# Side-chain swaps in a minibinder against SecB

The target is the protein-export protein SecB from Mesorhizobium japonicum.

Target sequence: MASNDDAPVGAANGNGNTGAQPSLNVLAQYVKDLSFESPGAPNSLRGRDKAPGIAINVNVNANPLSDKQFDVNLTLNAKASFDQEVLFNVELVYGGVFAISGFPQEHMLPILFIECPRLLFPFARQIIAEATRNGGFPPLMLDPIDFAQMFQQKIAEDQAASKVKVS

Starting binder: SRNPFSEFLLRSSRAFLEGKAKRASMPLPIGGRMYRLTVEWERDPGADPDDPNVPSFNFRARPLTPEQARQ

Here is the predicted structure of the unmutated complex.
Amino acid sequence: MASNDDAPVGAANGNGNTGAQPSLNVLAQYVKDLSFESPGAPNSLRGRDKAPGIAINVNVNANPLSDKQFDVNLTLNAKASFDQEVLFNVELVYGGVFAISGFPQEHMLPILFIECPRLLFPFARQIIAEATRNGGFPPLMLDPIDFAQMFQQKIAEDQAASKVKVS
Amino acid sequence: SRNPFSEFLLRSSRAFLEGKAKRASMPLPIGGRMYRLTVEWERDPGADPDDPNVPSFNFRARPLTPEQARQ
């Protein structure tokens, strides 16, 4: 259990399979910011002979609170429009406080940028669906987000940039 | 006993909040390969204006050569 850890008892010190194991626990979840705007309502609710364009932006931020606790924020922006006419714009910053202990340091960045936002997403998805429904639109149910692919693509892009294209 | 990654984040965020440095780097293994991790701090744009101590970071990871990883 992470809350009362003082030393890594799980280090193989004489007992082999001790009880110390890596752990990831969600200590709290919260809405940090939620906005919904439909500036053309009620006219924007008329006429639905074709589907609007939906633009989605996803961002993940992390902040250490202590040696073992991290604040991870999932930012989701969704904008529905016809050409230049904005039907609605919704923004959510959904946060979680995570206790993370017992992992090797090479796992920490993937935990923060893959596992943590994956745990937050189902709740954030529902909040956005409810906000859009309360805004008079069919609920916007975001498709699953592949946070592992996002992380891997960012590493690949950084790697390509650092090679300076010498060949 | 402290996690070097967590200590690095805490130290670099403090340096940022004190106005000393926006970026910091450390070597970090990711998926069994050594990288130079660079973090760049910024104030969270969604943070309460009355609470300026809520920073966030972006990161970049560049692979290290075996020689660089030994340094």
């Amino acid at each position: 259990m992470a809350s009362n850890d003082d030393a890594p008892v799980g280090a193989a010190n004489g007992n082999g399979n001790t009880g110390a194991q890596p752990s990831l626990n969600v200590l709290a979840q919260y809405v940090k910011d939620l906005s919904f705007e439909s500036p053309g309502a009620p006219n924007s609710l008329r006429g639905r002979d074709k589907a609007p364009g939906i633009a989605i932006n996803v961002n993940v931020n992390a902040n250490p609170l202590s040696d073992k606790q991290f604040d991870v924020n999932l930012t989701l922006n969704a904008k529905a429009s016809f050409d230049q006419e904005v039907l609605f714009n919704v923004e959510l910053v959904y946060g979680g406080v995570f206790a993370i202990s017992g992992f090797p340091q090479e796992h920490m960045l993937p935990i923060l940028f893959i596992e943590c936002p994956r745990l937050l997403f189902p709740f954030a998805r529902q909040i956005i669906a409810e906000a859009t429904r309360n805004g008079g639109f069919p609920p916007l149910m975001l498709d699953p987000i592949d946070f592992a692919q996002m992380f891997q693509q960012k590493i690949a892009e950084d790697q390509a940039a650092s090679k300076v294209k010498v060949s | 006993s402290r996690n070097p990654f967590s200590e690095f984040l805490l130290r670099s965020s403090r340096a940022f909040l004190e106005g000393k440095a926006k970026r910091a780097s450390m070597p970090l293994p990711i998926g069994g390969r050594m990288y130079r991790l660079t973090v760049e701090w910024e104030r969270d744009p969604g943070a309460d204006p009355d609470d300026p101590n809520v920073p966030s970071f972006n990161f970049r990871a560049r692979p290290l050569t075996p020689e660089q990883a030994r340094q």

All structures and binding outcomes here are computed, and none has been measured in an experiment.

1. Suppose the starting binder, our first baseline, carries S56G+R60H. Is it a poorer binder? Prediction: No, about as good as before. In the binder's third strand, S56 grazes target A62, and glycine only skims target N61, A62 and N63. H60 lies against target D158, as arginine does, and adds hydrogen bonds to it and to target K154. The pair brings no net gain, so neither swap is kept.

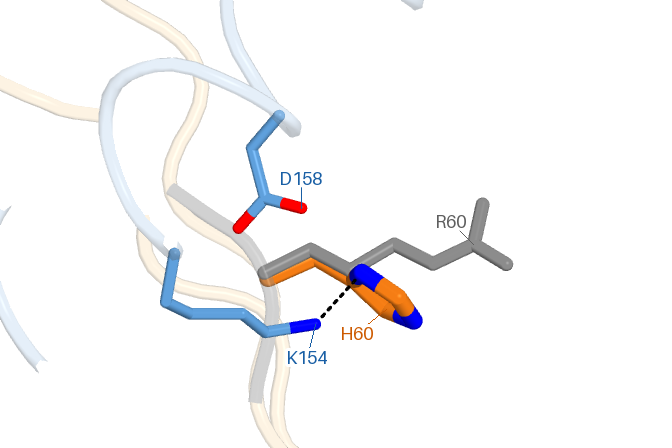
R60H beside target K154 and D158, with the old side chain gray, the new one orange and target residues blue. Dashes in these pictures mark polar contacts in a single prediction; the discussion ignores those that don't recur across predictions.

2. Which direction does binding move with R60K? Prediction: Nowhere; it stays flat. Lysine preserves both the positive charge of this third-strand position and its contact with target D158, which probably makes the two residues interchangeable. The baseline keeps R60.

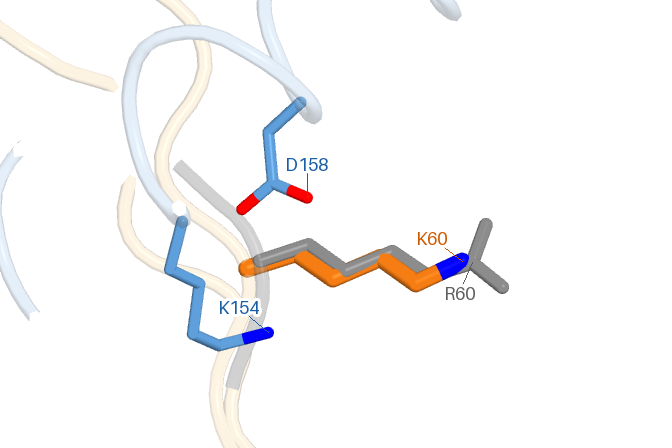
R60K with target K154 and D158.

3. Is it true, as my colleague thinks, that the L9F variant binds more poorly than the baseline? Prediction: Yes, far more poorly. L9, in the binder's first helix, rests against target P64. With phenylalanine the complex cannot be modelled reliably, so its contacts are unknown. The rigid ring may be too bulky for a space that suits leucine, and L9 stays.

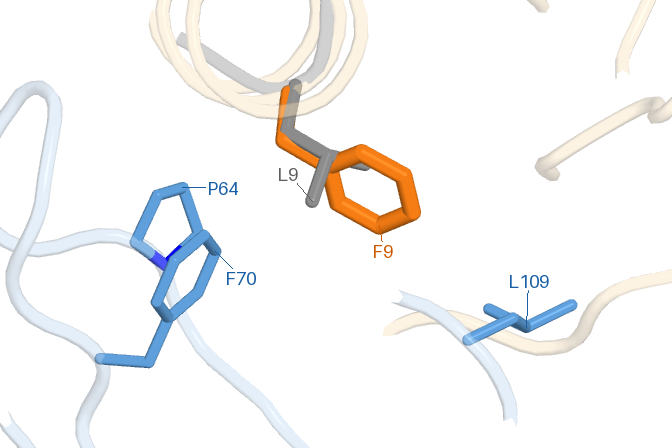
L9F with target P64, F70 and L109.

4. Claim: the S13K variant and the baseline bind about equally. True or false? Prediction: False; the variant binds far better. S13, in the first helix, has no lasting contact with SecB. Lysine hydrogen-bonds to target N63 and the backbone of target P64, although binder P29 loses touch with target Q105. The long side chain seems to bring its amino group to acceptors that serine cannot reach. This variant becomes the baseline.

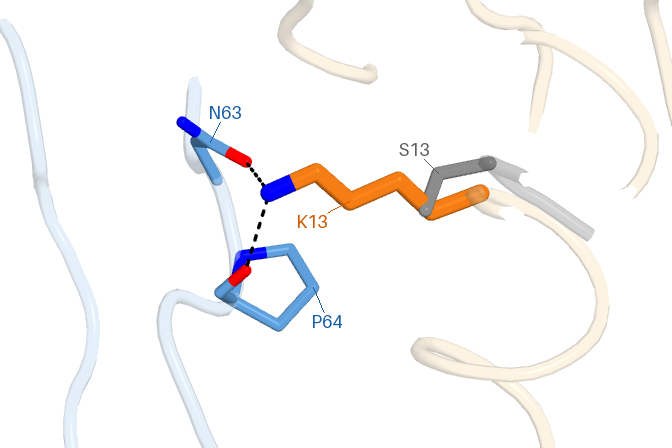
S13K with target N63 and P64.

5. Does L9E leave affinity intact? Prediction: No, affinity drops steeply. The helix gives up the leucine that meets target P64, and no dependable binding arrangement emerges. Burying a charge would be costly; together with the phenylalanine result, this suggests a need for both nonpolar character and the right shape. The swap is dropped.

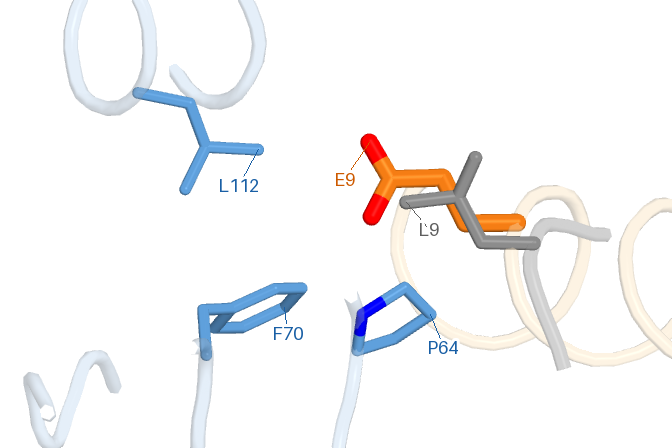
L9E laid onto the earlier design's pose, with target P64, F70 and L112.

6. Suppose A61Y is present. Does the design become a poorer binder? Prediction: Yes, a poorer one. In the third strand, the backbone of A61 hydrogen-bonds to target D158. Tyrosine trades that bond for contact with target L109, F151 and I155. Other contacts shift too, with binder N3, L28 and P29 leaving target Q105, L109 and E106, respectively. The large ring may disturb the fit more than it helps, and alanine stays.

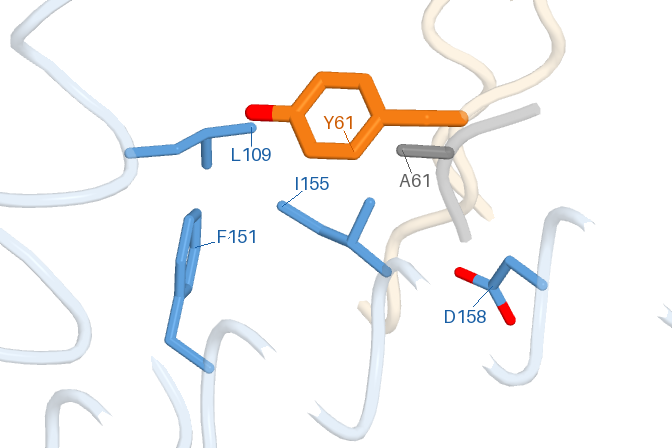
A61Y with target L109, F151, I155 and D158.

7. Which way does binding go with R33Q? Prediction: It stays level. R33, in the second strand, only brushes target Q159, and glutamine finds no regular partner, so there is probably little to lose here. A hydrogen bond appears between binder N58 and target K154 without evident benefit. The baseline is unchanged.

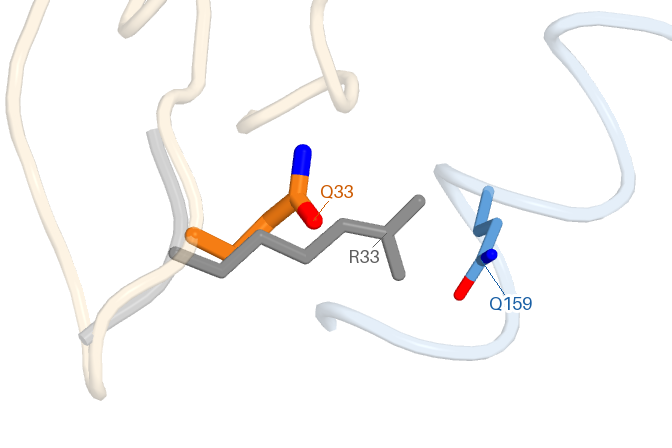
R33Q with target Q159.

8. My colleague expects P4L+S6A to bind more poorly than the baseline. Do you agree? Prediction: No, binding is comparable. In the first helix, L4 meets target Q105 more lightly than proline does. A6 still touches target D67 but lacks serine's hydrogen bond to that residue's backbone. Target Q105 also loses binder N3 and gains a bond from the backbone of binder F5, so the changes may offset one another. Neither swap is kept.

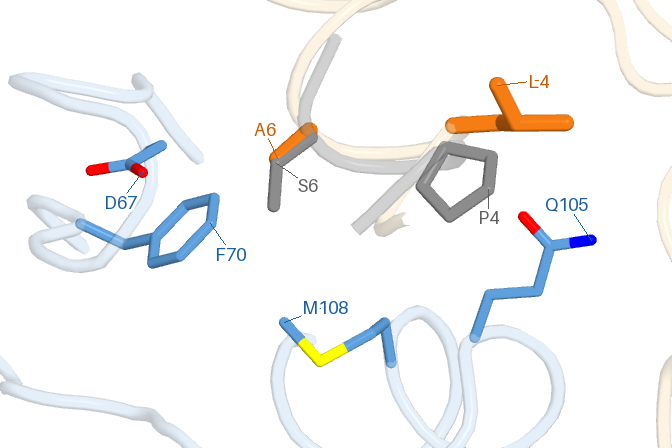
P4L+S6A with target D67, F70, Q105 and M108.

9. Claim: S6V makes little difference to binding. True or false? Prediction: False; the variant binds better. Valine also forfeits the bond to the target D67 backbone, but stays against that residue and reaches target F70. Its branched, nonpolar side chain plausibly fills space beside the helix that serine and alanine leave open. Elsewhere, binder N58 bonds to target K154 and binder F5 parts from target L112. V6 joins K13 in the baseline.

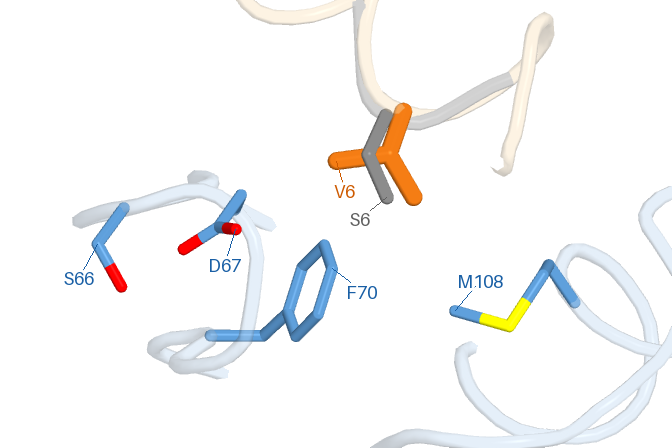
S6V with target S66, D67, F70 and M108.

10. Does affinity survive F59D? Prediction: No, it falls sharply. From the third strand, F59 nestles among target L109, F113, F151 and K154, and its backbone hydrogen-bonds to that lysine. The aspartate variant cannot be placed on SecB with any certainty. A short, charged side chain is presumably a poor substitute for a ring in this largely hydrophobic patch. F59 stays.

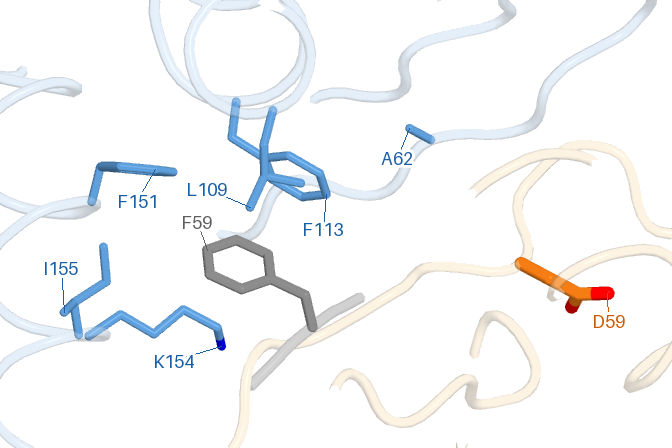
F59D laid onto the earlier design's pose, with target A62, L109, F113, F151, K154 and I155.

11. Suppose the binder has N53D. Does it bind more poorly? Prediction: No, about as well as before. Neither asparagine nor aspartate engages SecB consistently from this loop, which likely explains why the added charge matters so little. The swap is not carried forward.

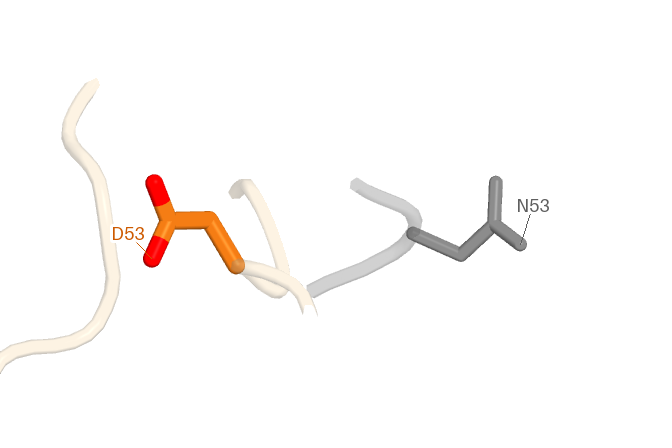
N53D, with the old binder laid onto the new pose and no target residue near enough to draw.

12. Which direction does binding move with V6A+L10V? Prediction: Downward. Both swaps shorten first-helix side chains. Position 6 keeps target D67 but loses F70, while position 10, which spans target P64, S66 and D67 as leucine, retains only S66. Despite some new contacts elsewhere, binder D44 loses its salt bridge to target K32, and binder F57 lets go of target N61 and P64. Looser packing is a likely cause, though this step cannot divide the blame. V6 and L10 stay.

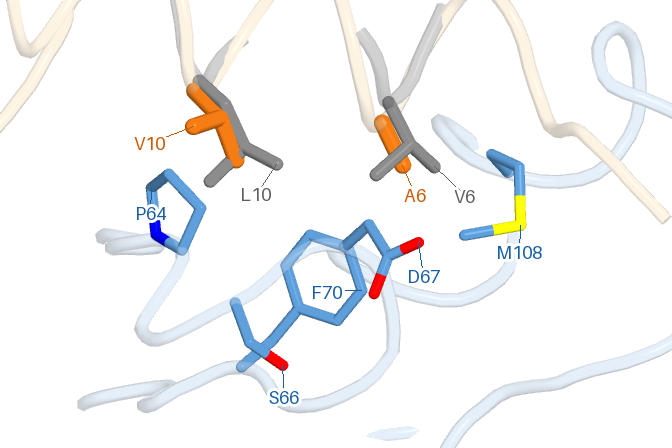
V6A+L10V with target P64, S66, D67, F70 and M108.

13. Is my colleague right that P4L alone weakens binding? Prediction: No, binding is comparable. As in step 8, leucine at the start of the helix has less contact with target Q105 than proline, while the backbone of binder F5 gains a hydrogen bond to that glutamine. The exchange appears roughly even, and P4 remains.

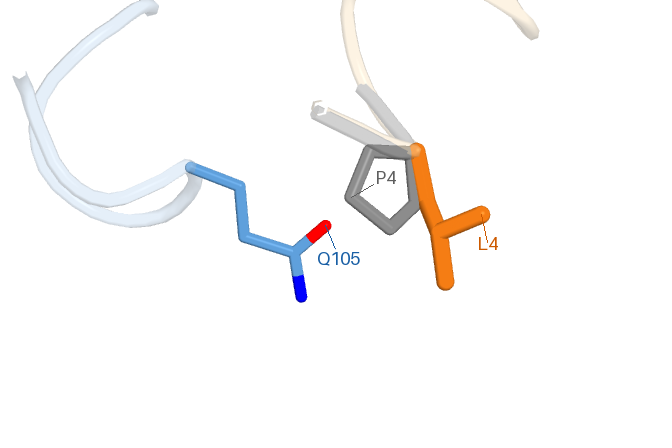
P4L with target Q105.

14. Claim: the R60E variant and the baseline bind about equally. True or false? Prediction: True, about equally. Arginine lies along target D158, whereas glutamate hardly meets it. Since lysine, histidine (alongside S56G) and now a reversed charge are all tolerated, this strand side chain probably contributes little. The baseline stands.

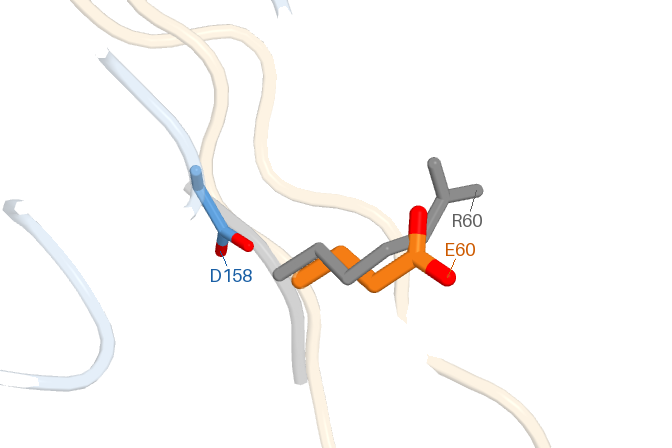
R60E with target D158.

15. Does L28Q leave affinity intact? Prediction: Yes, it is intact. In the first strand, L28 leans on target Q105. Glutamine holds that contact and hydrogen-bonds to the same residue's side chain and backbone, while binder L37 settles against target L109. The new bonds may only repay the cost of taking polar groups out of water. L28 is retained.

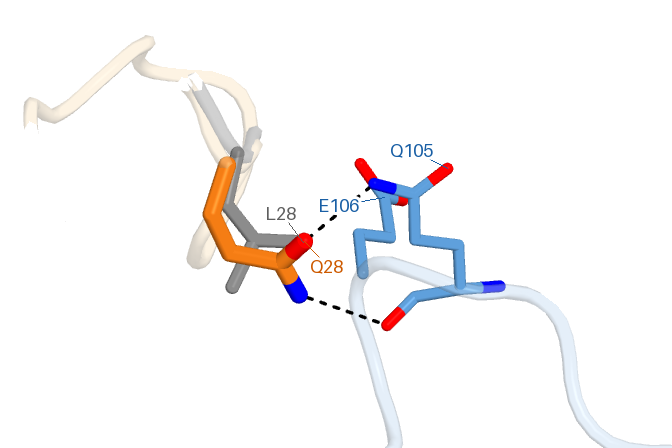
L28Q with target Q105 and E106.

16. Suppose L37I+P55V is present. Is the design a poorer binder? Prediction: No, a better one. In the second strand, I37 sits against target L109, which the baseline's leucine only grazes. In the third, V55 keeps proline's backbone hydrogen bond to target N63. Binder V6 also gains contact with target M108. Both new residues are beta-branched, a shape that suits strands and may steady the sheet, but neither can be credited alone. Both enter the baseline.

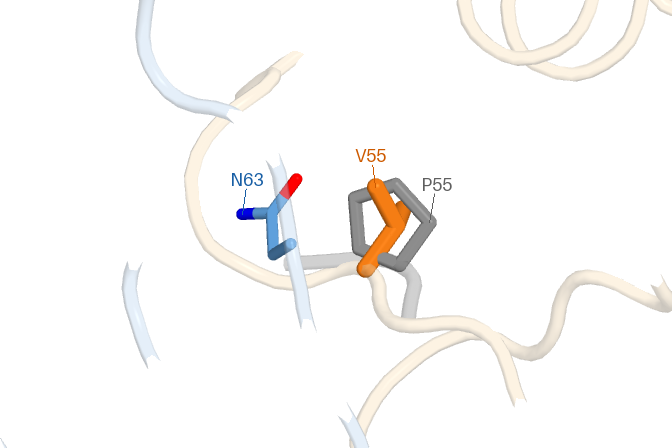
P55V with target N63.

17. Where does binding go with M26S? Prediction: Nowhere; it stays flat. M26, in the first strand, makes only glancing contact with target Q105, and serine makes none that persists. Binder F5 gains a backbone bond to target Q105 but slips off target M108. Position 26 appears peripheral, and the swap is left out.

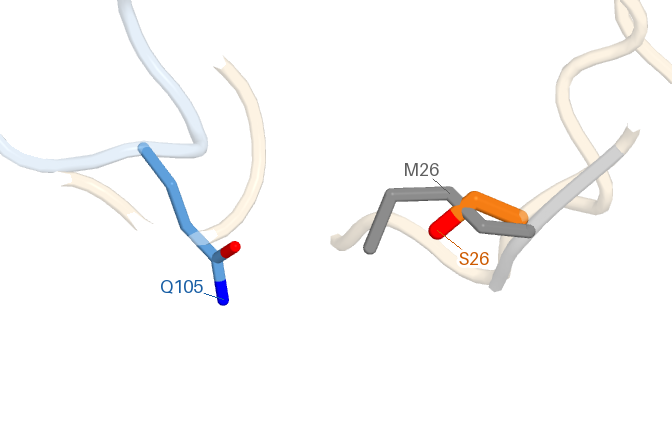
M26S with target Q105.

The best design overall carries S6V+S13K+L37I+P55V. Its interface is modelled with confidence, and it is predicted to bind far better than the start.

Final binder: SRNPFVEFLLRSKRAFLEGKAKRASMPLPIGGRMYRITVEWERDPGADPDDPNVVSFNFRARPLTPEQARQ

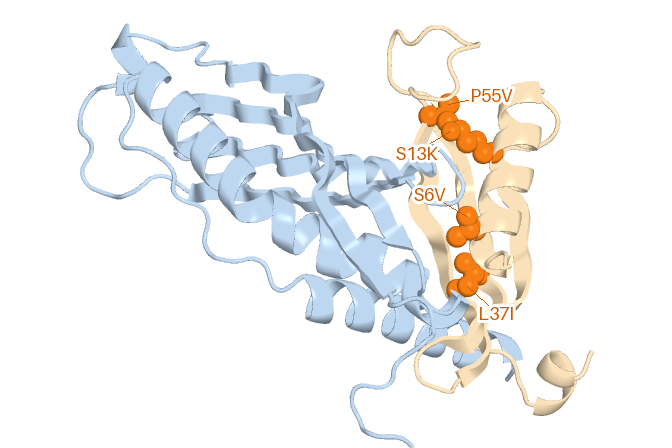
The whole final complex, with the target pale blue, the binder pale orange and side chains that differ from the start as orange spheres.

What does SecB want from a binder? In the binder's first helix, the predictions favor lysine at 13 to hydrogen-bond with target N63 and P64, valine at 6 to reach target F70, and leucine at 9. Leucine also looks preferable at 10, though it is only changed within a pair. In the binder's sheet, they favor keeping the hydrophobic F59 against target L109, F113 and F151, a small residue at 61, and the beta-branched I37 and V55 together.

The predictions argue against phenylalanine or glutamate at 9, aspartate at 59, tyrosine at 61, and shortening 6 and 10 together. Binder positions 4, 26, 28, 33, 53, 56 and 60 tolerate the swaps tried, and extra hydrogen bonds from 28 or 60 bring no clear gain in predicted binding.